# Tuning an antibody Fv against a fungal peptidylprolyl isomerase

Target, a fungal peptidylprolyl isomerase: MFRRTIPLGSLRISSHQTLLTRRFHASAFNMGVTKETIKAGDGVNFPKKGDSVTMHYVGTFTKDGGKFDSSRDRGQPFVTKIGVGQVIKGWDEGVPQMSLGEKAKLFITYDYAYGERGHPAGIPPKADLTFEVELLKIN

Starting Fv: VH: QVQLVQSGAEVKKPGASVKVSCKAFGYTFTYYYIHWVRQAPGQGLEWVGWINLKNGKTNYAQKFQGRVTMTRDTSISTAYMELSRLRSDDTAVYYCARSNTEYLVPLYFDYWGQGTMVTVSS VL: DIQMTQSPSSVSASVGDRVTIACRASQSINKALNWYQQRPGKAPQLLIYAASILQSGVPSRFSGSGSGTDFTLTINSLQPEDFATYYCQQSDANPFTFGGGTKLEIK

The predicted pose of the binder on its target:
């Protein structure tokens, strides 16, 4: 199929398929959080800034998959306001992208997590984190 | 219904050791940390350290390294702090306090024991 | 170690007044700042955690604000039971550290 988007004189694109190989550099999106949906939510009800969300989560180190925290291990959902700085930035930006009932992975770079210093209970400096999260309730 | 109950007051001589207990009620003991905080008469609060009740890992303030040991017995939901080589300036009320373990929010001490007075006098 | 500087060291105020207490960290602690109330002869009690989140059961006349290095506890419409010493405490790094306290005396 031929796509007519832009004259190709300044791009090294063959007429076959190379047009679609130019992706955003992952690092431009890795300045924050990336969401990968595991189970779709309702697609309608999304948390807004200041909403109370009820979540389950499992937190792992992105580098090696080691678990550092889990609400599921405690058997009790975690409740927080979202979008207002009560949790790490990666949650504040990632969770509003989830609809009610959604289960997802959030891949969070360290600057959207615990940064240069880490967390005193055992997150090292500059740790990228992965959260498997489930949005159980909004308000 | 969450409650931390500490052992009774202690009077010790310099050079001795003291072991203070903190028994937890009304919650799952191993889901939280226990911190120890002391307060000398008329003074402010001073953090001694914490213990992870699930795995026994500890972190102590530098000034107590080598003199403090924090332990727990999960079968009776009890945390302990032992301070050795006591000096007169260790005279204080020693509190245990429970903290959350959720990494998503900062740690905070939501329930405190009643305190244990430790007096060190020659 | 992160030093916490609390001011004033004491304040006298009347019932109904608004009182503010300041807490400054020697380096950024983001929002990892807690406030405790200690009445004479009693254990401390948590008022506010994560700079601004009110603990369950704490009256709404208490509020907290700030981020980074500068934090404030505010008591609106001071009540007789608010006579106590107030401590800020950072939990961003070991060792956890407390401010020196602010003694609030009710006239």

H: and L: mark the antibody's heavy and light chains, and target residues have no prefix. Numbering is sequential along each chain. The structures and binding effects, however plausible, are computed rather than measured.

The site centres on a hydrophobic pocket lined by Y57, F78, V87, I88, W91 and F131. CDR-H3 places H:L104 there, with H:Y103 alongside against F68 and D69. The light chain meets two target loops, one carrying V84 and Q86, the other R117 and P120.

Each trial is compared with the parent sequence, the best design so far.

## Trial 1: H:Y103L

H:Y103 touches F68, D69, H119, A121 and I123 and hydrogen-bonds to the A121 backbone. With leucine here, the design ranks far better and becomes the parent sequence.

Leucine loses that bond but keeps the packing, while the backbones of H:L104 and H:V105 gain hydrogen bonds to I88 and Y114, respectively. The smaller side chain probably lets the loop settle more closely.

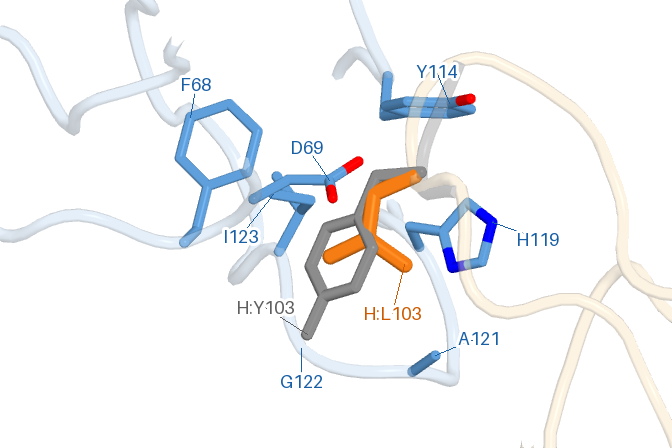
H:Y103L, old side chain gray and new orange, with target residues including F68, D69 and A121 in blue. Only one of the repeated predictions is pictured each time, with dashes for its possible hydrogen bonds; the text follows the consensus of the predictions, so the two can differ.

## Trial 2: H:L104I + L:F96Y

H:L104 sits among Y57, F78, I88, W91 and F131, and L:F96 in CDR-L3 rests on P120. Predicted binding is greatly reduced, so neither replacement stays.

Isoleucine loses the packing against I88. Tyrosine still meets P120, but L:N94 loses its hydrogen bond there, and H:L103 its packing against D69. Either the shifted branch or the added hydroxyl could disturb the fit.

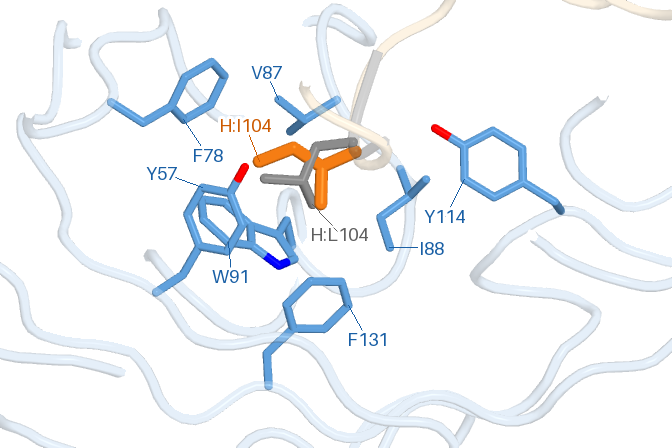
H:L104I among Y57, F78, I88, W91 and F131.

## Trial 3: H:V105G + H:L107M

In CDR-H3, H:V105 touches V87 and H:L107 touches H119. The pair ranks better and is carried forward.

Glycine gives up V87 but keeps the backbone bonds to Y114 and H119, and methionine reaches both H119 and A121. L:Q27 gains a hydrogen bond to R117 and L:Y49 engages Q86, although H:L104 loses its I88 packing. Longer reach or a reseated loop may help, but the two effects cannot be separated.

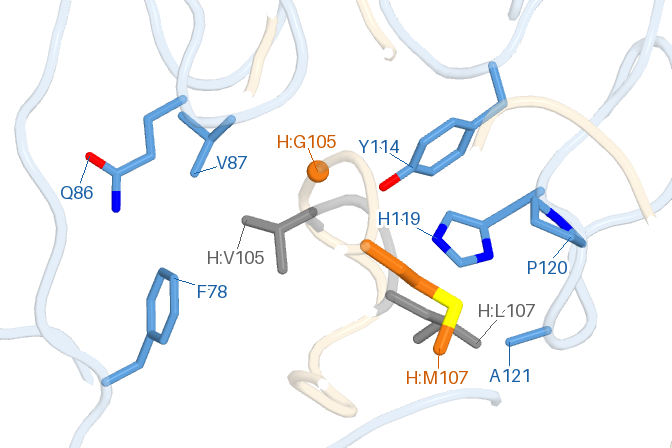
H:V105G + H:L107M with V87, Y114, H119 and A121.

## Trial 4: H:Y33D + H:L103D

H:Y33 in CDR-H1 lies against A121, while H:L103 contacts F68, D69, H119, A121 and I123. This variant ranks far worse and is dropped.

It cannot be placed reliably on the target, so its contacts are unknown. An acid at H:103 would plausibly be costly beside D69 and nonpolar side chains, and removing the H:Y33 ring may add to the cost.

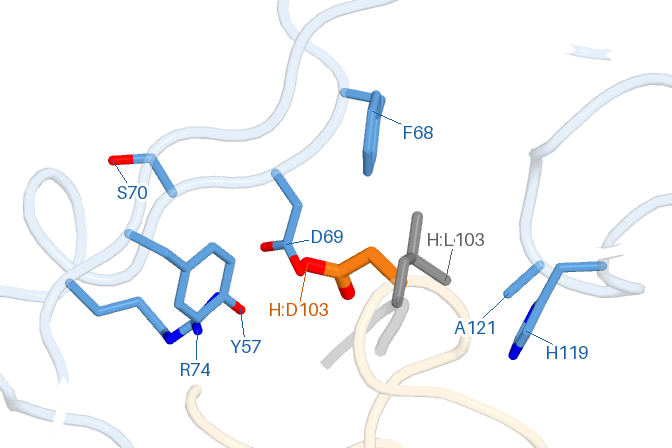
H:L103D laid onto the parent sequence's pose, near F68, D69 and R74.

## Trial 5: L:Y49N + L:D92Q

Framework residue L:Y49 lies against Q86 and hydrogen-bonds to it. L:D92 in CDR-L3 forms a salt bridge with R117. Predicted binding is reduced, and the parent sequence stands.

The shorter asparagine only grazes Q86, and the neutral glutamine merely brushes R117, G118 and P120. Either lost interaction could account for the drop.

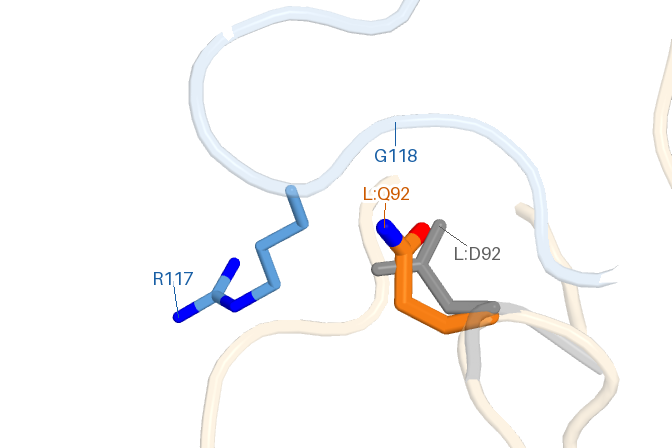
L:D92Q beside R117 and G118.

## Trial 6: H:L103V

H:L103 spans the patch from F68 and D69 to H119, A121 and I123. Valine ranks worse, so leucine stays.

The backbone bonds to D69 and Y114 survive, but the A121 contact disappears, as do the L:Q27 bond to R117 and the packing of L:Y49 against Q86. Valine, shorter and branched next to the backbone, seems to cover the patch less well.

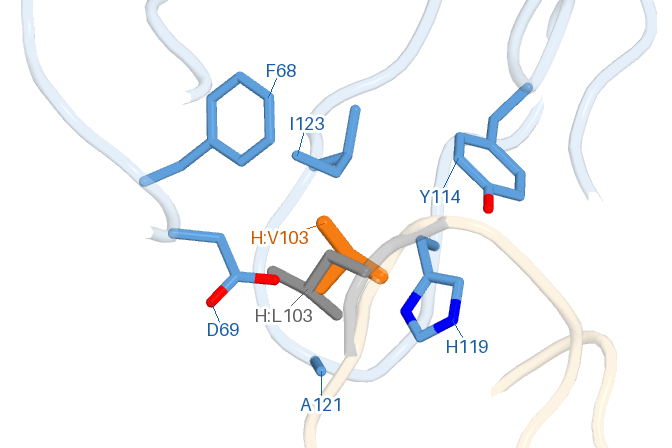
H:L103V with F68, D69, H119, A121 and I123.

## Trial 7: H:L103K + L:K31R

H:L103 covers that same patch, while L:K31 in CDR-L1 has no lasting target contact. Predicted binding is improved, and both replacements enter the parent sequence.

H:K103 touches F68, A121 and I123 and keeps both backbone bonds, while L:R31 reaches G85. Lysine's hydrocarbon stem can stand in for a nonpolar side chain. Its charge might suit nearby D69, though no salt bridge appears, and the gain could equally come from the arginine.

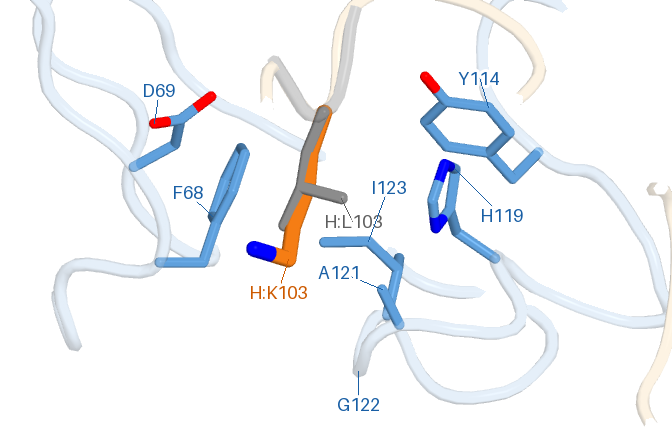
H:L103K with F68, D69, A121 and I123.

## Trial 8: H:L104F + L:Y49T

H:L104 occupies the pocket, its backbone bonded to I88 and Y114, and L:Y49 holds Q86. The combination ranks worse and is set aside.

Phenylalanine adds a V87 contact but loses the Y114 bond, perhaps because its bulk shifts the backbone. Threonine makes no stable contact with the target, so the loss of Q86 may also matter.

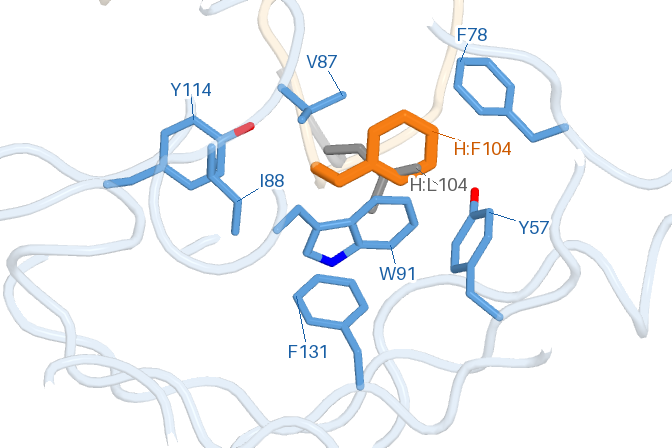
H:L104F among Y57, F78, V87, W91 and Y114.

## Trial 9: L:I29Y

L:I29 in CDR-L1 makes only glancing contact with R117. With tyrosine, predicted binding is reduced, and isoleucine is retained.

The ring lies against R117 and L:N30 gains a hydrogen bond to the Y114 backbone, but L:R31 leaves G85. Accommodating the ring may rearrange CDR-L1 at a cost that the new contacts do not repay.

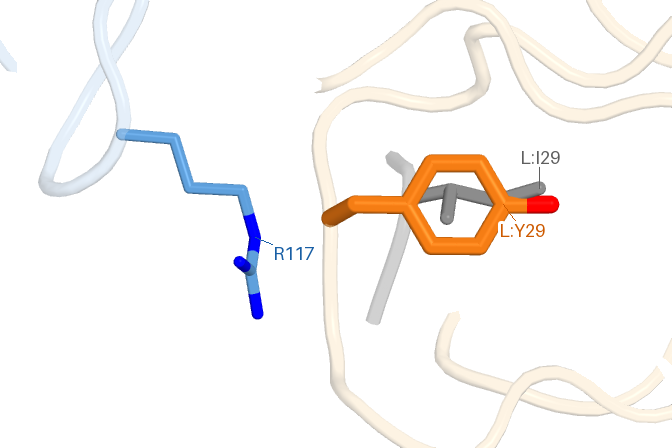
L:I29Y beside R117.

## Trial 10: H:K103P + L:R31K

H:K103 bonds through its backbone to D69 and Y114, and L:R31 touches G85. The variant ranks far worse, leaving the parent sequence in place.

Proline has no backbone NH to donate, which probably explains why the D69 bond vanishes. It also misses A121. The restored L:K31 loses G85, and the contacts of L:Q27 with R117 and L:I53 with V84 go too, so both replacements may contribute.

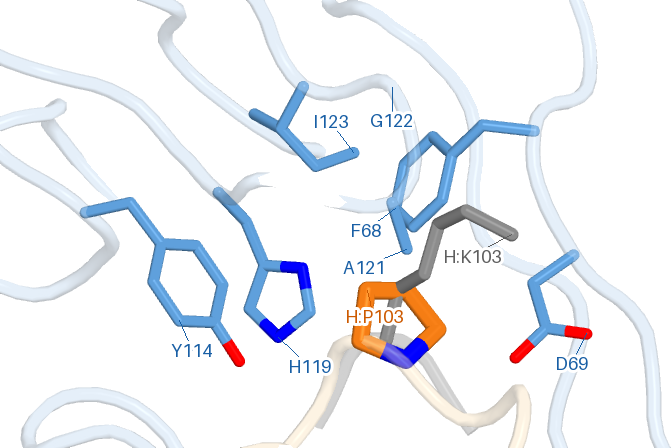
H:K103P with F68, D69, Y114 and A121.

## Trial 11: L:F96M

The ring of L:F96 rests on P120. Methionine leaves predicted binding essentially unchanged and is not adopted.

It makes the same contact, suggesting that P120 needs a nonpolar partner but not necessarily an aromatic one.

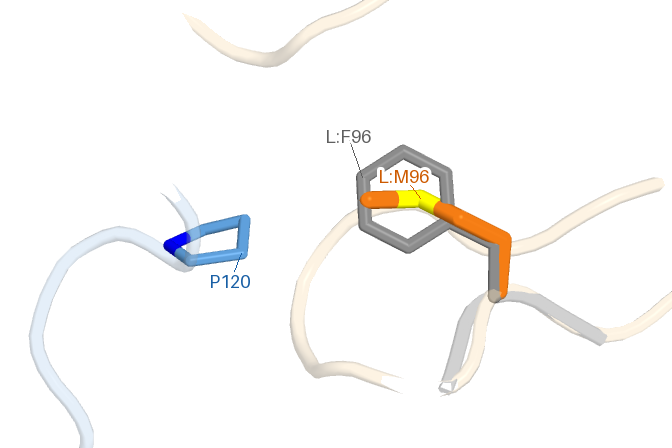
L:F96M beside P120.

## Trial 12: L:F96W

Tryptophan now replaces L:F96 against P120. It ranks far worse, and phenylalanine remains.

The larger ring scarcely meets P120, and L:N94 also stops packing there. The space appears too tight for an indole to lie well against the proline.

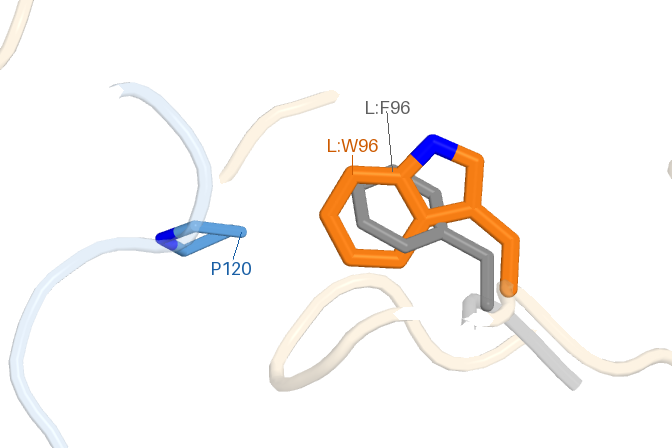
L:F96W beside P120.

## Trial 13: H:W50R + H:K103M

H:W50 in CDR-H2 skims P120 and A121, while H:K103 touches F68, A121 and I123. The pair ranks about the same, so the parent sequence is kept.

Arginine hydrogen-bonds to the P120 backbone, and methionine keeps lysine's contacts while adding packing against D69. However, L:Q27 loses its bond to R117. Gains and losses may cancel, and a positive charge at H:103 does not appear essential.

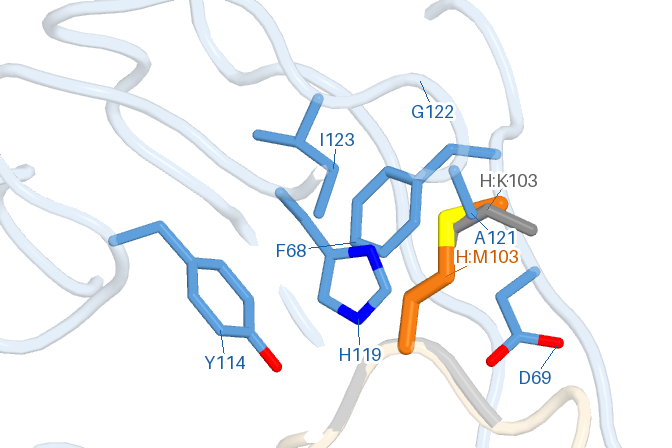
H:K103M with F68, D69, A121 and I123.

## Trial 14: H:K103V + L:Y49N

H:K103 lies along F68, A121 and I123, and L:Y49 engages Q86. Predicted binding is reduced, and neither replacement is kept.

Valine touches the whole patch this time, but H:Y33 loses A121, L:R31 loses G85, and asparagine hardly reaches Q86. The result agrees with trials 5 and 6, without showing how much each replacement costs.

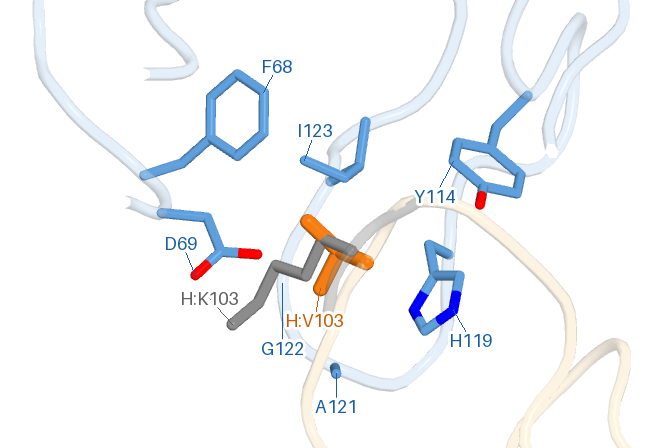
H:K103V with F68, D69, H119, A121 and I123.

## The final design

The best design comes from trial 7 and ranks far better than the start. It carries H:Y103K + H:V105G + H:L107M + L:K31R, and its interface is predicted with confidence.

Final sequence: VH: QVQLVQSGAEVKKPGASVKVSCKAFGYTFTYYYIHWVRQAPGQGLEWVGWINLKNGKTNYAQKFQGRVTMTRDTSISTAYMELSRLRSDDTAVYYCARSNTEKLGPMYFDYWGQGTMVTVSS VL: DIQMTQSPSSVSASVGDRVTIACRASQSINRALNWYQQRPGKAPQLLIYAASILQSGVPSRFSGSGSGTDFTLTINSLQPEDFATYYCQQSDANPFTFGGGTKLEIK

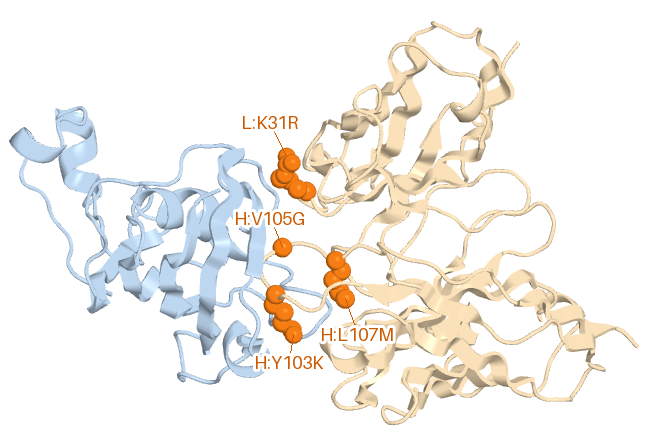
The whole final complex, target pale blue and binder pale orange, with side chains that differ from the start as orange spheres.

## What this target wants

The predictions favor a CDR-H3 whose backbone bonds to D69, I88, Y114 and H119, with leucine at H:104 in the aromatic pocket. At H:103 they favor a flexible side chain with a substantial hydrocarbon portion: leucine or, in paired replacements, lysine or methionine. Glycine at H:105 and methionine at H:107 are favored together.

Around the pocket, the preferred design sets L:Y49 against Q86, the acidic L:D92 against R117 and L:R31 against G85. For P120, the predictions favor a moderately sized nonpolar partner at L:96, either phenylalanine or methionine.

Single replacements argue against tyrosine or valine at H:103, tryptophan at L:96 and tyrosine at L:29. Paired replacements, less conclusively, warn against aspartate at H:33 or H:103, proline at H:103, isoleucine or phenylalanine at H:104, tyrosine at L:96, shortening L:Y49 and neutralizing L:D92.